Side-chain swaps in an antibody Fv against translation initiation factor IF-1

A histidine, set between a pair of glycines and a glutamate, marks the site this antibody Fv covers on bacterial translation initiation factor IF-1.

Target: MAKQDAIELEGTVTEVLPNATFRVVTKGGHEVLSTLAGNMRRFRIRVLQGDRVTLEVSPYDLTRGRITFRHKS

Starting design: VH: QVQLVQSGAEVKKPGASVKVSCKAFGYTFTSNDMHWVRQAPGQGLEWVGWIAPKIGLLNYAQKFQGRVTMTRDTSISTAYMELSRLRSDDTAVYYCARIDMLPPVISIWGQGTMVTVSS VL: DIQMTQSPSSVSASVGDRVTIACRASESVYIFLNWYQQRPGKAPQLLIYAASNLASGVPSRFSGSGSGTDFTLTINSLQPEDFATYYCQQGYSSQSTFGGGTKLEIK

Structure prediction before any mutation:
């Protein structure tokens, strides 16, 4: 997906899954299966259940996304 | 098979509260959000809110903020919606729904619970 | 809140007809737009998600299109089981809203 087409959303991690995969619920109540964006992997940012995050979702597949930022509390 | 089974019809007086239950069968209850939608007789659909059962995360429609409480009991795979300070315009069928957005995309709805509020 | 306006509120059609139902959002909802079918006395059922994708088990005579604010549900070659009420719903904002519904009646 092209980065300029991605929809940026805020959500909350409801479940940590194997292989650095996360179930995220957006403010609109959409469930998104997410991975970490490259910069988060490079800086080894830990993402835990209950964390508030920013994610990018493709307008062509709303079920998949990537976490780009972890918010404090 | 996957299904949602709701508690039975209720008749209430204005000012009372009602608590509707929604029991999930055939899937892992905590893996999907549970939505609540109501429909007054002869009217359209109205969103009440959703709960993420794994962590109890909630979002309520602003119209119901302060009067609705959504809870769950994960040990019995059951979601609850409680509406307080009932008035006659709360008369409606209340549905719970699981809308799974991961392929294959489907919706699973409870059978509905009629709540009648009359003096 | 994002207002969802459906038109027409009702339509009368015959088996075999093509019917188009419109849904307009008061501000962009991108493609976070679902369509539901509700037969009399039944719970709603998801037909279309993400504006244009068929839910599992939905016949190919149903299609959805649009993005942003203007969306369309089309039913090709109506069947008797298609006489129902149809609702659009945006799930973009934290305050999900439904359209007012379109009742499809047999002529």

Numbering is sequential along each chain. Every structure and outcome here comes from prediction, with no laboratory measurement behind it.

At the start, the light chain covers that histidine, H30, along with the target's hydrophobic I7, L9, P59 and L62. The heavy chain lies along the target's V25 to E31 stretch and reaches T12, T14 and Q49. Each mutant is built on the best design so far and compared with it.

1. Heavy-chain K54Y gives a far poorer predicted binder. The CDR-H2 lysine lies against target Q49, and with tyrosine the complex cannot be placed reliably. The lysine's flexible reach or its charge may matter, since target E15 is nearby.

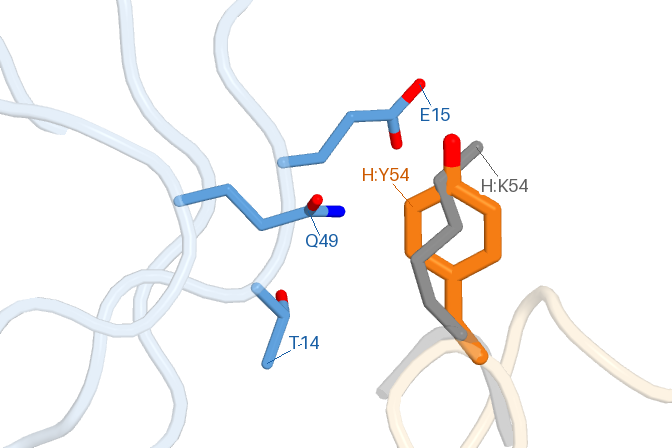
Heavy-chain K54Y, with the old side chain gray, the new one orange, and target T14, E15 and Q49 blue. Each close-up shows one of several predicted models, with close polar atoms joined by dashes; the discussion ignores those that don't recur across predictions.

2. Light-chain Y92F is predicted to be tolerated, with no gain. Both rings rest on target L9, which suggests that this CDR-L3 contact has little need of the hydroxyl. Tyrosine stays.

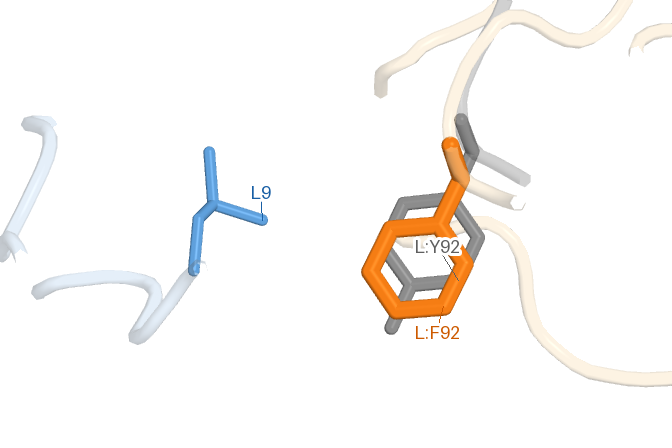
Light-chain Y92F beside target L9.

3. With light-chain F32H, predicted binding is much weaker. The CDR-L1 phenylalanine nestles among target I7, L9, H30 and L62, whereas the mutant has no dependable pose. A smaller, more polar ring probably suits this largely hydrophobic patch poorly.

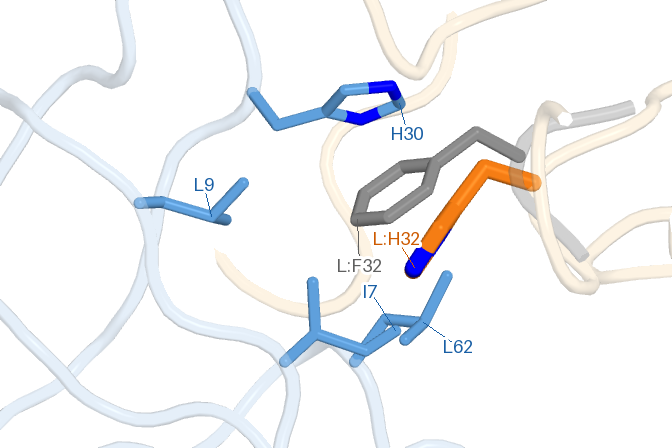
Light-chain F32H laid onto the earlier pose, with target I7, L9, H30 and L62.

4. Light-chain S93T leaves predicted affinity about the same. Serine and threonine both only graze target K27 and G28, so the added methyl group appears to have little to act on. The swap is not kept.

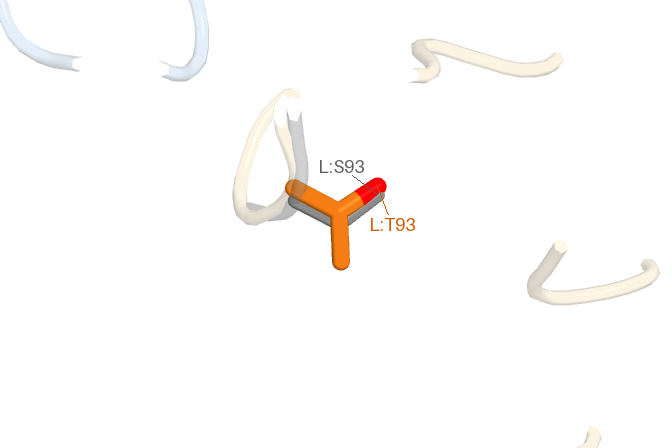
Light-chain S93T, with no target residue close enough to be drawn.

5. Heavy-chain I55P + light-chain Y30N is predicted to be damaging. The isoleucine meets target T14 and Q49, and the tyrosine covers target I7; the mutant's placement is uncertain. Both swaps remove nonpolar surface, and proline may also distort CDR-H2, but their effects cannot be separated.

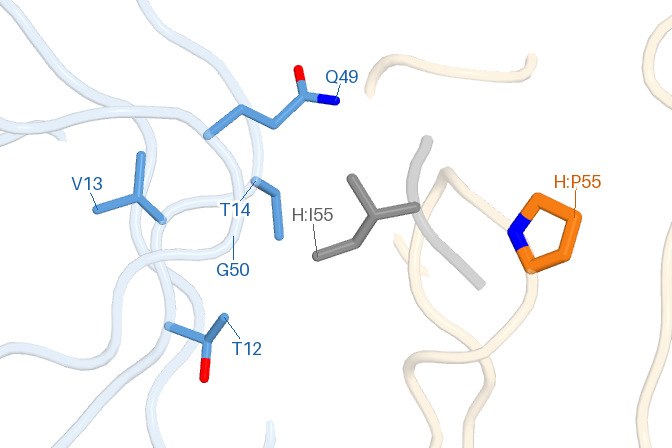
Heavy-chain I55P laid onto the earlier pose, near target T12, T14 and Q49.

6. Heavy-chain S31N makes no clear difference to predicted binding. The serine skims target R23 and E31, and asparagine also brushes E15. Heavy-chain K54 gains a salt bridge to target E15, yet no overall benefit follows, and serine stays.

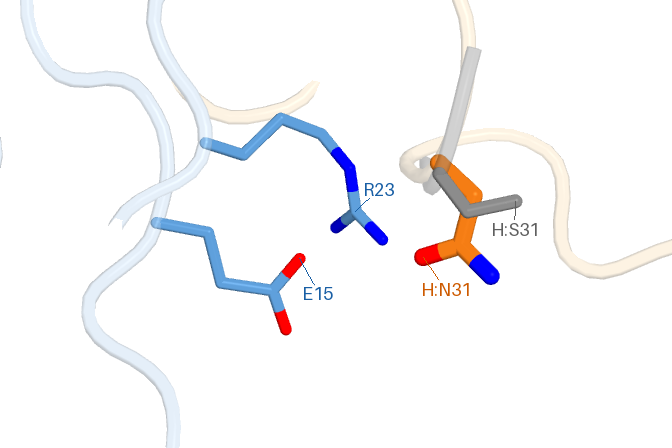
Heavy-chain S31N with target E15 and R23.

7. Under heavy-chain N59P, the modelled interface deteriorates sharply. The asparagine hydrogen-bonds to the backbone of target K27, and the mutant yields no trustworthy arrangement. Proline cannot make that bond and also constrains its own backbone, either of which could explain the loss.

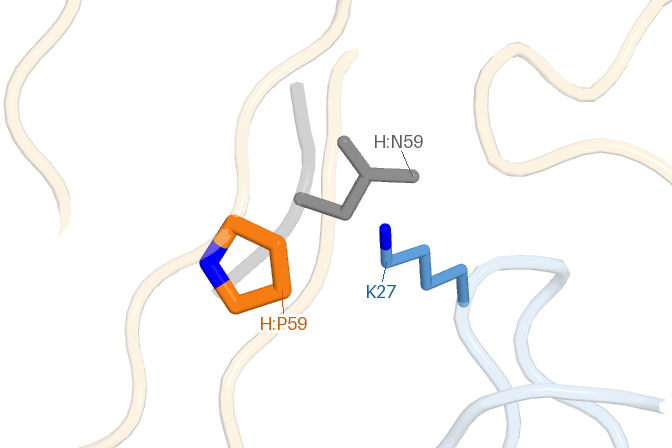
Heavy-chain N59P next to target K27.

8. Heavy-chain L57D has far lower predicted affinity. The leucine sits against target T12, while the aspartate's contacts cannot be assigned. Replacing a nonpolar contact with a carboxylate, which is costly to take out of water, is a likely cause.

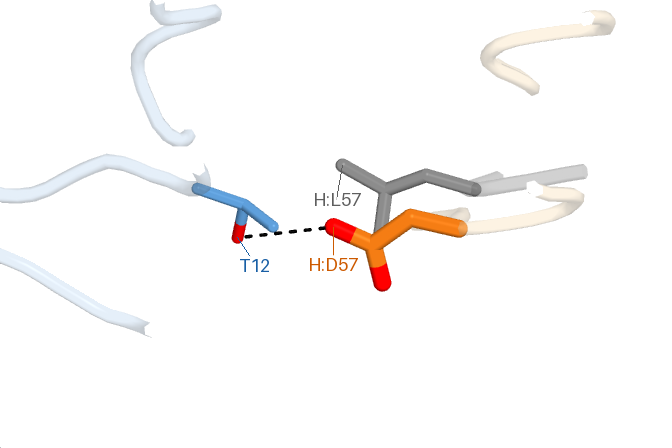
Heavy-chain L57D beside target T12.

9. Heavy-chain K54T is a poorer predicted binder. Lysine reaches target Q49, but with threonine the docking is uncertain. A short polar residue and a large aromatic one both fall short here, consistent with a need for length and positive charge.

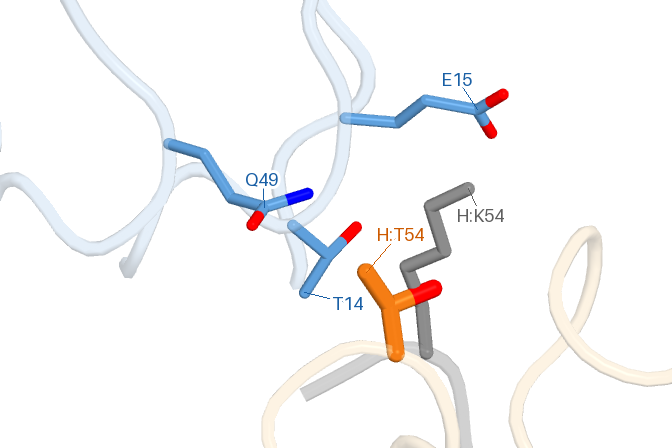
Heavy-chain K54T with target T14, E15 and Q49.

10. Light-chain I31V + G91F gives a far better predicted binder and becomes the best design so far. Valine keeps the isoleucine's contacts with target P59 and L62. In CDR-L3, where glycine scarcely reaches target G28 and H30, phenylalanine presses against H30 and L62. Heavy-chain H35 also gains a hydrogen bond to the backbone of target G29. The new ring plausibly fills a gap, although neither swap is tested alone.

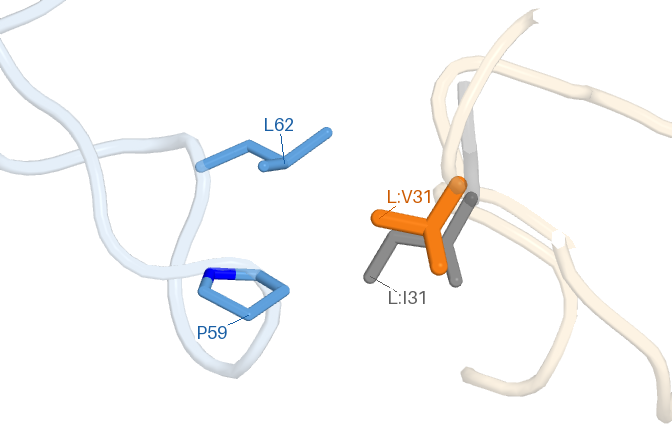
Light-chain I31V with target P59 and L62.

11. Light-chain F32S is predicted to be severely damaging. It removes the ring that spans target I7, L9, H30 and L62, and no reliable pose remains. As with histidine, the inference is that this position needs a large hydrophobic side chain, even with light-chain F91 present.

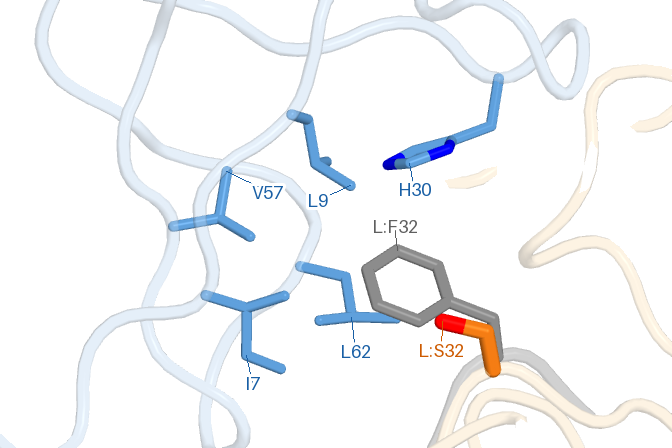
Light-chain F32S laid onto the earlier pose, among target I7, L9, H30, V57 and L62.

12. With heavy-chain K54E, predicted affinity is much lower. In the best design so far, the lysine lies against target E15. The mutant cannot be placed with confidence, but repulsion between the two glutamates is a reasonable explanation.

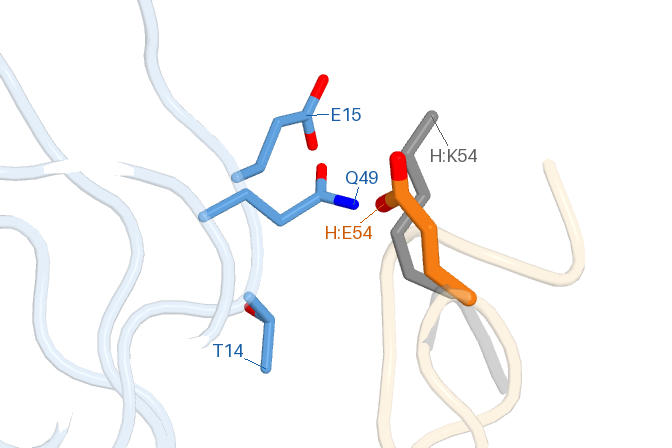
Heavy-chain K54E laid onto the earlier pose, with target T14, E15 and Q49.

13. Heavy-chain N32K + light-chain S93Q makes predicted binding far weaker. The asparagine, hydrogen-bonded to target E31 at the start, now only brushes it, and the serine is at the fringe of target K27 and G28. The mutant's pose is unresolved, and these marginal contacts neither explain the loss nor show which swap causes it.

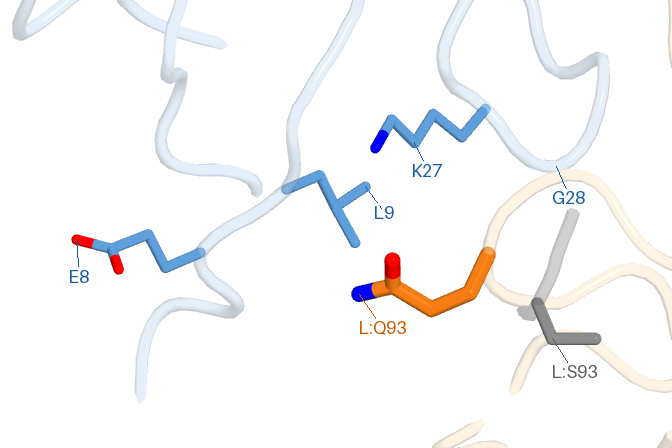
Light-chain S93Q with target E8, L9, K27 and G28.

14. Light-chain S96N is predicted to be advantageous and is carried forward. Serine has no consistent contact with the target, while the longer asparagine hydrogen-bonds to the backbone of target G28. Heavy-chain W50 also settles against G28, though heavy-chain M101 loses its contact with target H30. The gain probably comes from the amide reaching backbone that the glycine leaves exposed.

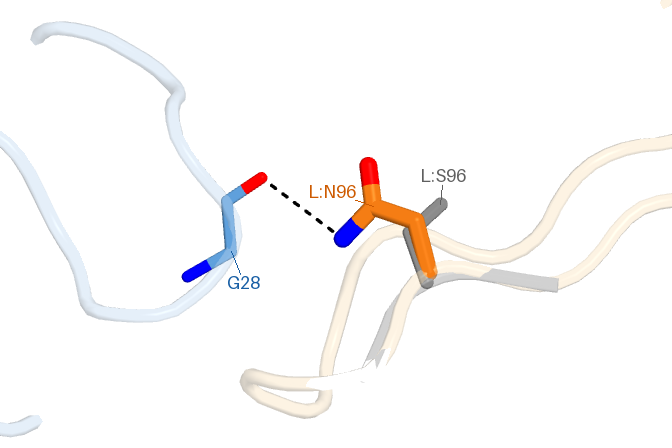
Light-chain S96N beside target G28.

15. With light-chain S94Y, the modelled interface deteriorates. Both residues lie against target K27, so the contacts do not explain the difference. The ring may simply be too bulky beside this turn.

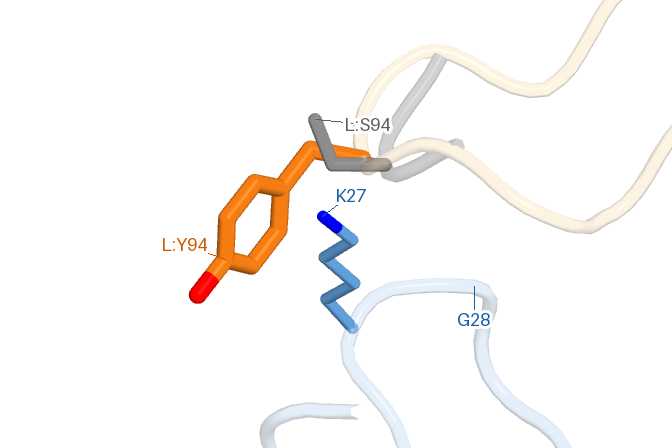
Light-chain S94Y with target K27 and G28.

16. Heavy-chain S31G + D33E is predicted to be neutral and is not kept. Glycine loses the serine's faint contact with target R23. Glutamate gains contact with target V25 but gives up the backbone hydrogen bond and packing with E31, while still holding a negative charge near it. Heavy-chain M101 regains target H30, so gains and losses may cancel.

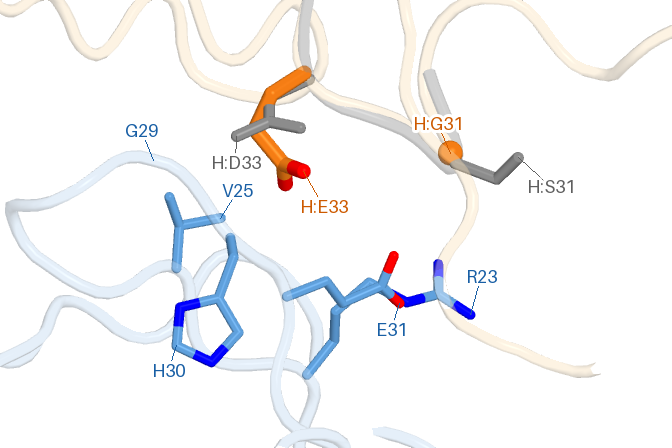
Heavy-chain S31G + D33E with target R23, V25, G29, H30 and E31.

17. Heavy-chain D33V has higher predicted affinity and is kept. Aspartate holds a like charge close to target E31. Valine preserves the packing and backbone hydrogen bond with that residue and adds contacts with target V25 and G29, although heavy-chain H35 loses its bond to G29. Relief of repulsion, which glutamate does not offer, probably combines with a better nonpolar fit.

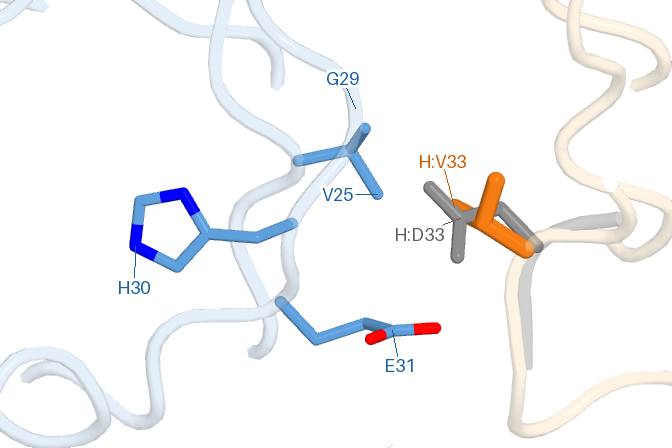
Heavy-chain D33V with target V25, G29, H30 and E31.

18. Light-chain S93Y leaves predicted binding essentially unchanged. Serine grazes target K27 and G28, and tyrosine grazes only G28, suggesting that the side chain stays mostly outside the interface. Serine remains.

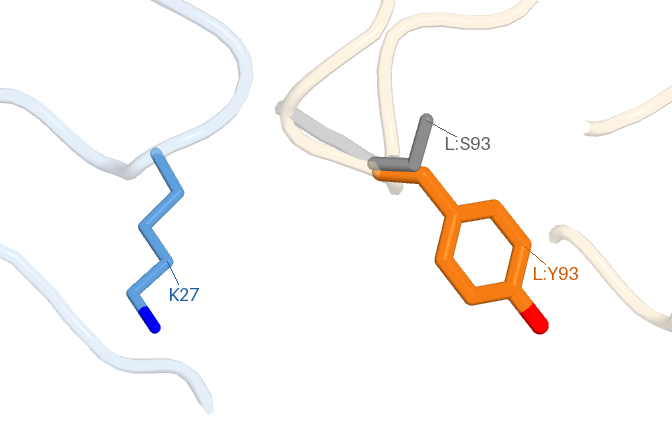
Light-chain S93Y near target K27.

The best design overall is mutant 17, which carries heavy-chain D33V and light-chain I31V + G91F + S96N. It is a far better predicted binder than the start, and its interface is modelled with confidence.

Final design: VH: QVQLVQSGAEVKKPGASVKVSCKAFGYTFTSNVMHWVRQAPGQGLEWVGWIAPKIGLLNYAQKFQGRVTMTRDTSISTAYMELSRLRSDDTAVYYCARIDMLPPVISIWGQGTMVTVSS VL: DIQMTQSPSSVSASVGDRVTIACRASESVYVFLNWYQQRPGKAPQLLIYAASNLASGVPSRFSGSGSGTDFTLTINSLQPEDFATYYCQQFYSSQNTFGGGTKLEIK

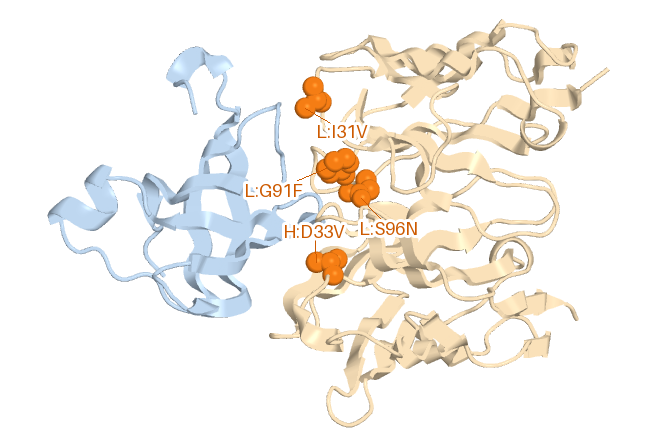
The final complex, with the target pale blue, the binder pale orange and the side chains that differ from the start as orange spheres.

The predictions favor hydrophobic rings over the target patch formed by I7, L9, H30 and L62. Light-chain F32 spans the patch, and F91, introduced together with V31, adds cover on target H30 and L62. Either tyrosine or phenylalanine serves at light-chain 92. Along the target's K27 to G28 turn, they favor amides that bond to backbone, as heavy-chain N59 and light-chain N96 do.

Near the target's acidic residues, the preferred side chains are a compact nonpolar valine at heavy-chain 33, beside E31, and lysine at heavy-chain 54, beside E15. Heavy-chain L57 is worth keeping against target T12, as are heavy-chain I55 and light-chain Y30, though the evidence for that pair is joint.

The predictions argue against acids at heavy-chain 33, 54 and 57, proline at heavy-chain 59, smaller polar residues at light-chain 32 and tyrosine at light-chain 94. The single swaps at heavy-chain 31 and light-chain 93, on the rim of the interface, are predicted to be tolerated but to add nothing.